# Changes to a minibinder against Sm protein F

The surface covered on eukaryotic Sm protein F was a largely hydrophobic patch where a short helix met neighboring strands, bordered by loops. The starting binder, an 83-residue helical protein, lay against it mainly through helix 2. All complexes described here were modeled, and the binding outcomes are predictions drawn from them, not measurements.

Target sequence: MSTFVPVNPTPFLHGLTGKPVMVKLKWGQEYKGFLVSVDSYMNLQLANTEEFVDGTSAGTLGEVLIRCNNVLYIRGIDEE

Starting binder: SLSEEKLKQAIAYLKEEFKKAKSKEDVLKLFREAVFFSKLFLFSKEKKEKIKKLMEEAFEEYKDKFGLSEEELEEFVEDLMAQ

The two are predicted to dock like this:
């Protein structure tokens, strides 16, 4: 497990850290997981990550690093 | 609207942070943050254009001072406007 030093250069990102999120890539994949950290390049580290392709689960990946340039959007997931 | 409020907050934050820029790396980091806000708050094309304008203004202010290239700005603008 690589050590990410969490550096959040903006106040807007910390509201999602430690919470479940959905990350949509420009390429169509979606990842649902817990946002562990965001580095100074806005790369996202997710835990307990599940991949979705066309709305259908394509598997569980565990820990995933997602580079910001691949991200179309990120949103929090409310339990309800 | 919540999206409009988040846009105003992002613009205010970016304007202040651009004033503090001391290097090329500072400007590029702020371009990266600007693009990320669009992804985080799901900004519409209209709102993305406002972010784009702010990035372009900062580019013109700092391009000669810090050696920024048009290609660097364009890479971030393409990411910002991605659909």

Each design was made from the best design so far and compared with it.

## 1. A82F

Following A82F, the complex showed improved predicted binding. In the binder's C-terminal loop, alanine had reached only target K26. Phenylalanine also lay against target W27 and L72, probably burying more nonpolar surface. The change was carried forward.

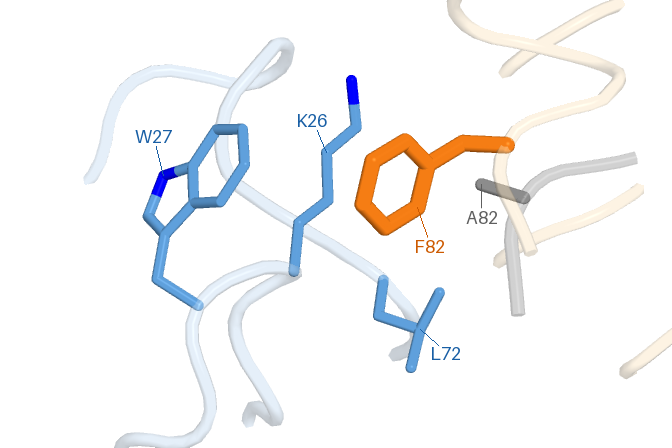
A82F beside target K26, W27 and L72, with the old side chain gray, the new one orange and target residues blue. Each close-up shows one of several predicted models, with close polar atoms joined by dashes; the description keeps to bonds found in a majority of the models.

## 2. V77I

V77I was predicted to be roughly neutral for binding. Neither valine nor isoleucine at this helix 4 position made lasting contact with the target, so the extra carbon likely had nothing to engage. V77 was retained.

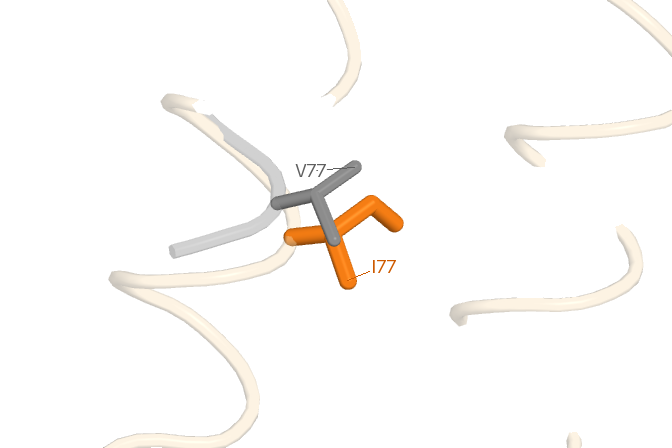
V77I, with no target residue near enough to be drawn.

## 3. F36Y

Benchmarked against the best design so far, F36Y ranked lower for predicted binding. On helix 2, phenylalanine had rested against target L13, M42 and L44. Tyrosine exchanged L44 for C68 and hydrogen-bonded to the M42 backbone. That bond may not have repaid the cost of fitting a hydroxyl into a hydrophobic site. The change was dropped.

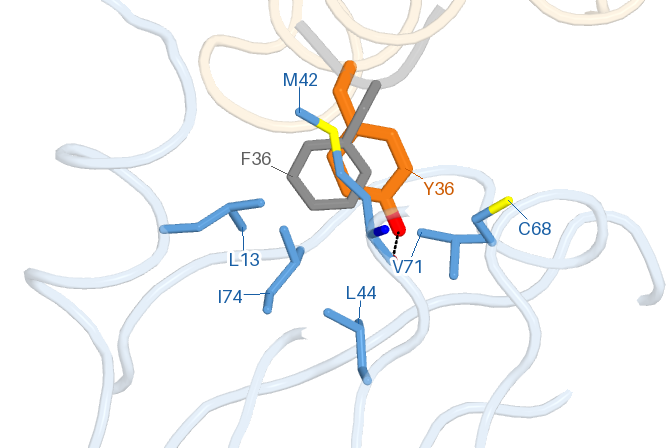
F36Y among target L13, M42, L44 and C68.

## 4. K8L+A10I+E33Q+F37S

The model suggested that K8L+A10I+E33Q+F37S raised affinity for the target. On helix 1, positions 8 and 10 had lacked stable contacts; now leucine met target F4 and isoleucine grazed target V7 and P9. On helix 2, glutamine traded glutamate's packing against target M42 for light contacts with N8, P9, T10 and M42, while serine kept phenylalanine's contact with target P9.

Binder Q9 gained a backbone hydrogen bond with target V7, binder A12 met target P6, and binder Y13 hydrogen-bonded to target N8, although binder F82 lost target L72. A closer hold on the target's N-terminal segment plausibly explained the gain, but this comparison could not credit any single change. All four were carried forward.

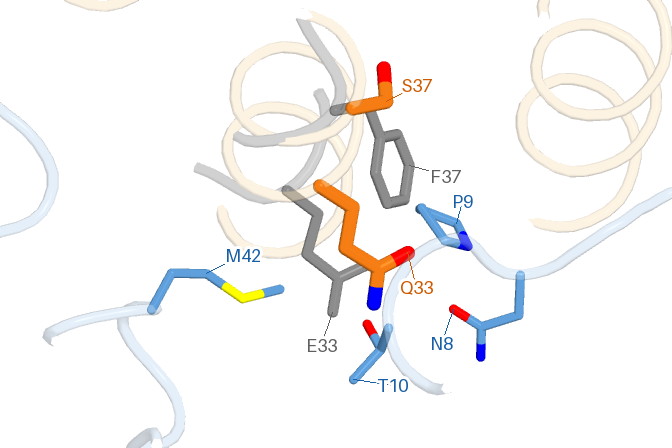
E33Q and F37S beside target N8, P9, T10 and M42.

## 5. K39M

Our calculations indicated that K39M strongly disfavored complex formation. The helix 2 lysine, despite lying near the like-charged target K26, had hydrogen-bonded to the backbone of target C68 and V71, packed against V71 and L72, and made a backbone-to-backbone bond with I74. With methionine, no reliable binding arrangement emerged. Losing the amino group that donated to backbone carbonyls was a likely cause. K39 stayed.

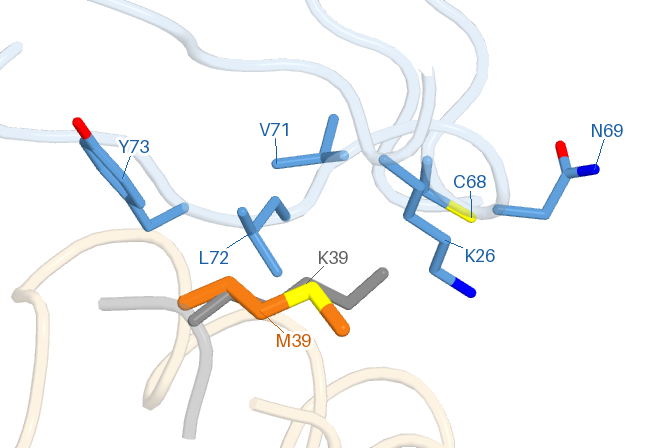
K39M near target K26, C68, V71 and L72.

## 6. Q9Y

With Q9Y, the modeled complex showed impaired binding. Like glutamine, tyrosine on helix 1 lay against target F4, V5 and V7 and made the backbone hydrogen bond with V7. The contacts did not explain the decline. Q9 was retained.

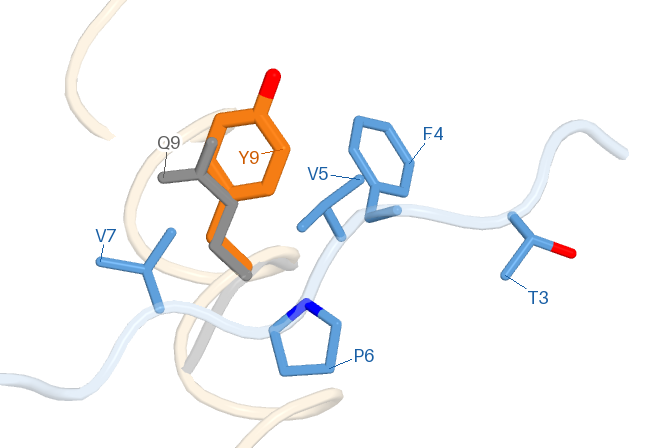
Q9Y alongside target F4, V5 and V7.

## 7. K6R+L8I+I10Q+A12V

K6R+L8I+I10Q+A12V was predicted to be very unfavorable for binding. Arginine merely brushed target F12, as lysine had. The other helix 1 positions lost their target partners: F4 for position 8, V7 and P9 for position 10, and P6 for position 12. Binder Q9 also lost target V5 and its backbone bond with V7. The N-terminal segment appeared to have loosened, though no one change could be blamed. The set was discarded.

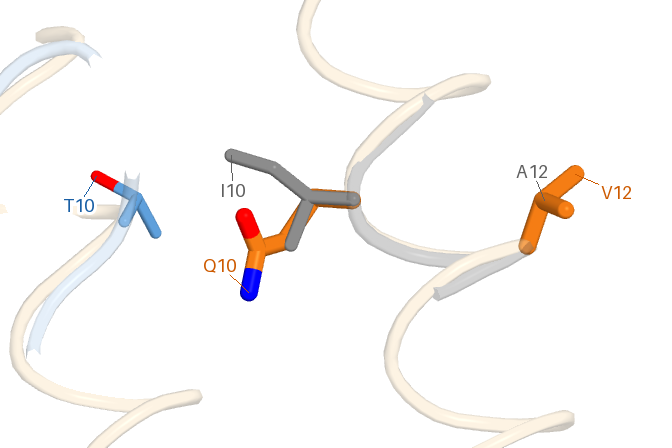
A12V and I10Q near target T10, with the old binder laid onto the new pose.

## 8. I10A

Against the best design so far, I10A ranked lower for predicted binding. Isoleucine had only grazed target V7 and P9, and alanine reached neither. Binder Q9 again lost target V5 and the V7 backbone bond, and binder Y13 lost target P6. This reversal isolated one change from design 4 and suggested that isoleucine helped seat its neighbors. I10 stayed.

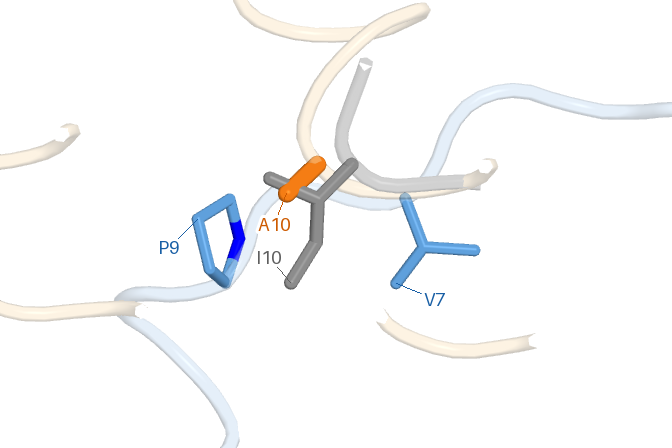
I10A beside target V7 and P9.

## 9. D79S

The model suggested that D79S left affinity far lower than before. The helix 4 aspartate had formed a salt bridge with target K26, whereas serine made only glancing contact with K26 and N69. Binder K39 lost its bond to the target C68 backbone, although binder I10 settled against target P9. Aspartate may have both held K26 and offset the repulsion between the two lysines. D79 was kept.

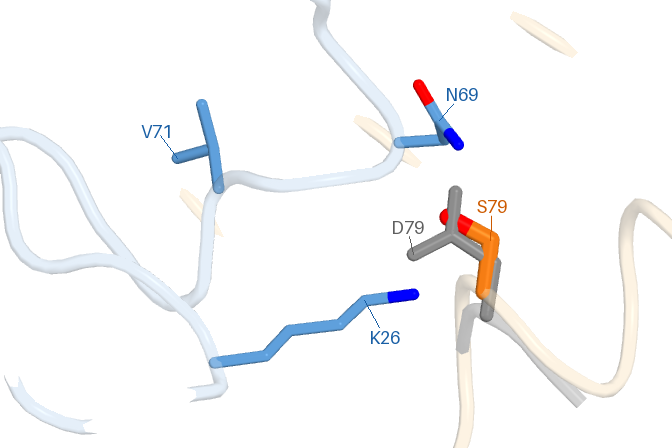
D79S near target K26, N69 and V71.

## 10. L8K+R32F+K52L+D79E

Our calculations indicated that L8K+R32F+K52L+D79E heavily disfavored complex formation. Binder L8 had contacted target F4, R32 on helix 2 had lain against target Y41, and D79 had paired with target K26; K52 on helix 3 had no regular partner. The variant could not be placed with confidence, so the cause was unresolved, including whether glutamate could replace aspartate. None of the changes was kept.

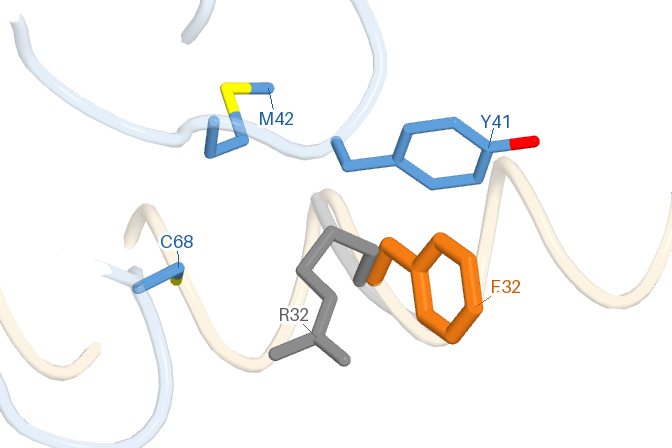
R32F near target Y41, M42 and C68, with the variant laid onto the earlier design's pose.

## 11. K39Y

Following K39Y, predicted binding was severely impaired. As with methionine, the model found no dependable arrangement. Tyrosine has a hydrogen-bond donor, but its rigid ring presumably could not reproduce the way lysine's flexible, charged side chain reached the backbone of target C68 and V71. K39 was retained.

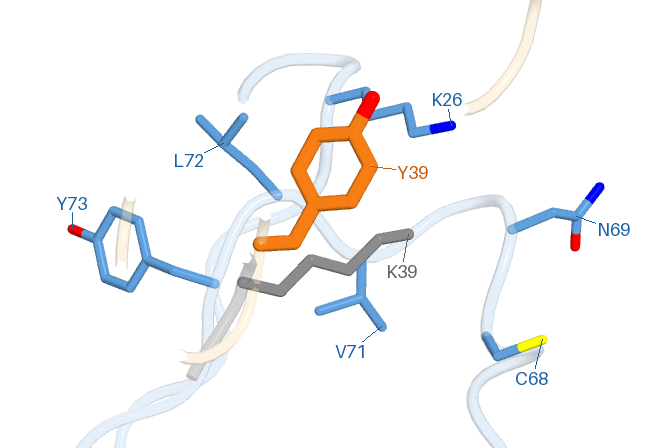
K39Y near target K26, C68, V71 and L72.

## 12. F36I

F36I was predicted to be favorable for binding. Phenylalanine had by now been contacting target L13, M42, C68 and I74; isoleucine kept only L13 and M42. Binder E5 gained target F4, while binder Q9 lost target V5. The contacts alone did not explain the improvement. Considered with F36Y, it suggested that a compact, nonpolar side chain fitted this site more comfortably. The change was carried forward.

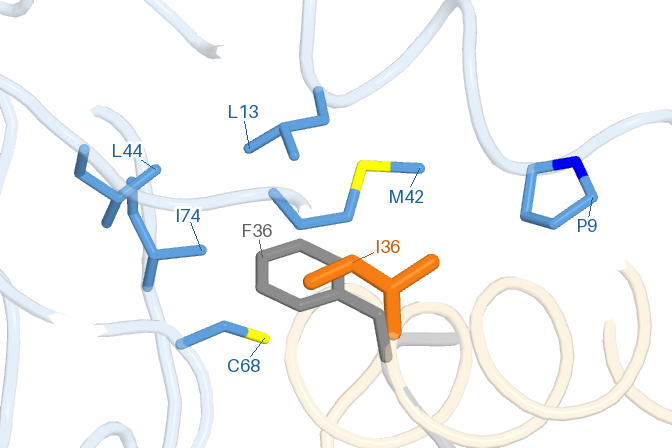
F36I among target L13, M42, C68 and I74.

## 13. L8I+A12L+K39M+L40A

Compared with the best design so far, L8I+A12L+K39M+L40A ranked far lower for predicted binding. Binder L8 and A12 had met target F4 and P6, K39 had bonded to the target backbone, and L40 on helix 2 had covered target F12 and L13. No trustworthy complex was obtained. K39M alone had done the same in design 5, so little could be inferred about the other changes. The set was dropped.

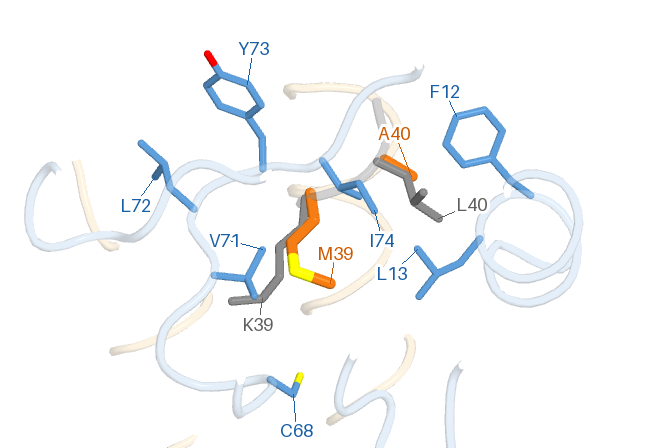
K39M and L40A near target F12, L13, C68 and V71.

## 14. F82E

The model suggested that F82E sharply lowered affinity. Glutamate stayed against target K26 and added a salt bridge to it, but gave up phenylalanine's contact with target W27. Binder Q9 also lost target F4. A further charge pair apparently could not replace aromatic packing. F82 stayed.

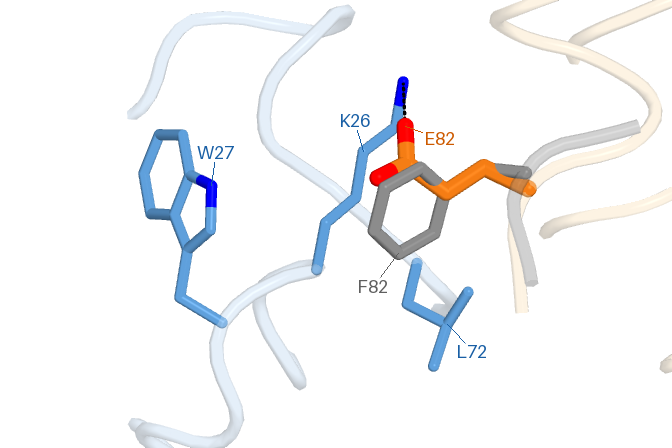
F82E beside target K26, W27 and L72.

## 15. A12S+E16I+D79N+F82W

Our calculations indicated that A12S+E16I+D79N+F82W greatly disfavored complex formation. On helix 1, serine kept target P6 and added a hydrogen bond to the F4 backbone, while isoleucine packed against P6, which glutamate had only skimmed. Tryptophan retained target K26 and W27. Asparagine met target N69 but replaced the K26 salt bridge with a hydrogen bond.

Binder K39 lost its bond to target C68, and binder L40 lost target F12. The resemblance to D79S pointed toward the missing negative charge, without isolating it. The set was discarded.

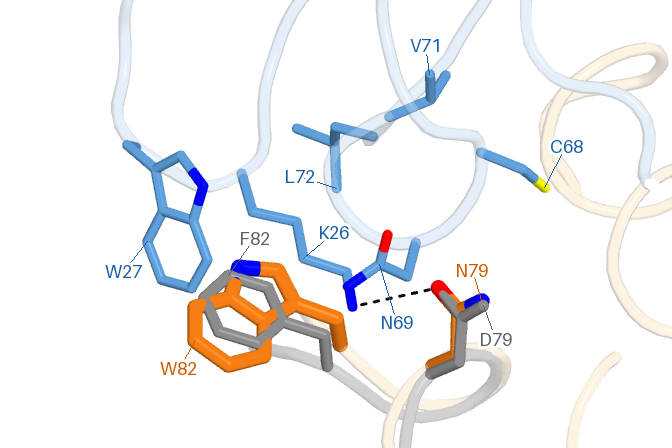
F82W and D79N near target K26, W27 and N69.

## 16. F82L

With F82L, the modeled complex showed much weaker binding. Leucine kept target K26 but missed W27, and binder L40 lost target F12. Like alanine and glutamate, leucine lacked a ring, suggesting that hydrophobicity alone was insufficient here. F82 was retained.

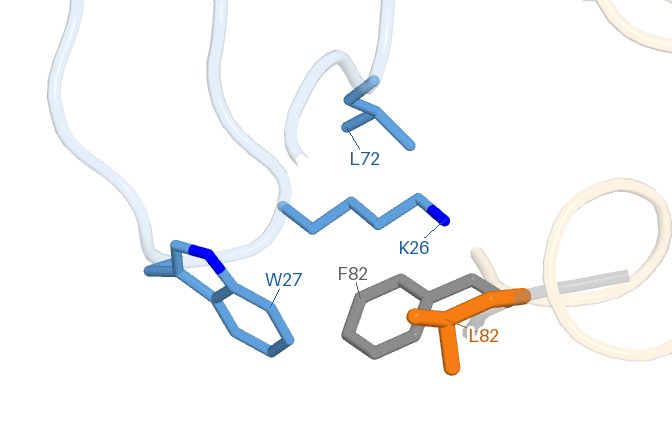
F82L beside target K26, W27 and L72.

## The final design and the target's preferences

The best overall was design 12, carrying K8L+A10I+E33Q+F36I+F37S+A82F. It ranked far above the start for predicted binding, with a confidently modeled interface.

Final binder: SLSEEKLLQIIAYLKEEFKKAKSKEDVLKLFRQAVISSKLFLFSKEKKEKIKKLMEEAFEEYKDKFGLSEEELEEFVEDLMFQ

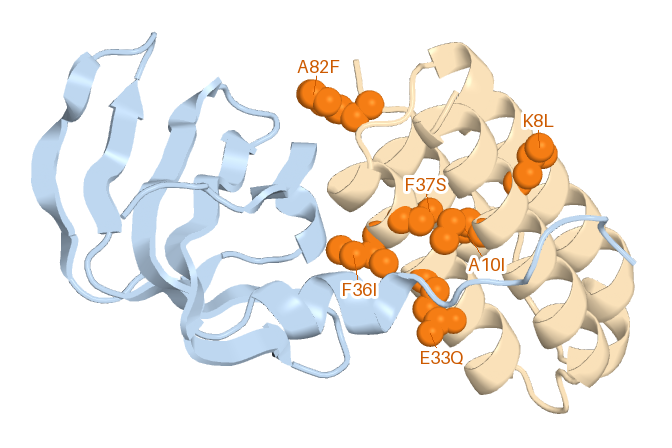
The whole final complex, with the target pale blue, the binder pale orange and side chains that differ from the start as orange spheres.

The predictions favored lysine at binder position 39, bonding to the backbone of target C68 and V71, and aspartate at 79, paired with target K26. At 82 they favored phenylalanine, reaching target K26 and W27. On the hydrophobic patch, isoleucine at binder position 36 was preferred against target L13 and M42, with binder L40 and F41 covering target F12.

Along the target's N-terminal segment, the predictions favored glutamine over tyrosine at binder position 9 and isoleucine over alanine at 10. Binder L8, A12 and Y13 completed that contact, and Q33 and S37 met target T10 and P9, though none of these was tested alone.

The predictions argued against replacing binder K39, removing the charge at 79, losing the ring at 82 or placing tyrosine at 36. A new hydrogen bond or salt bridge did not by itself ensure better predicted binding.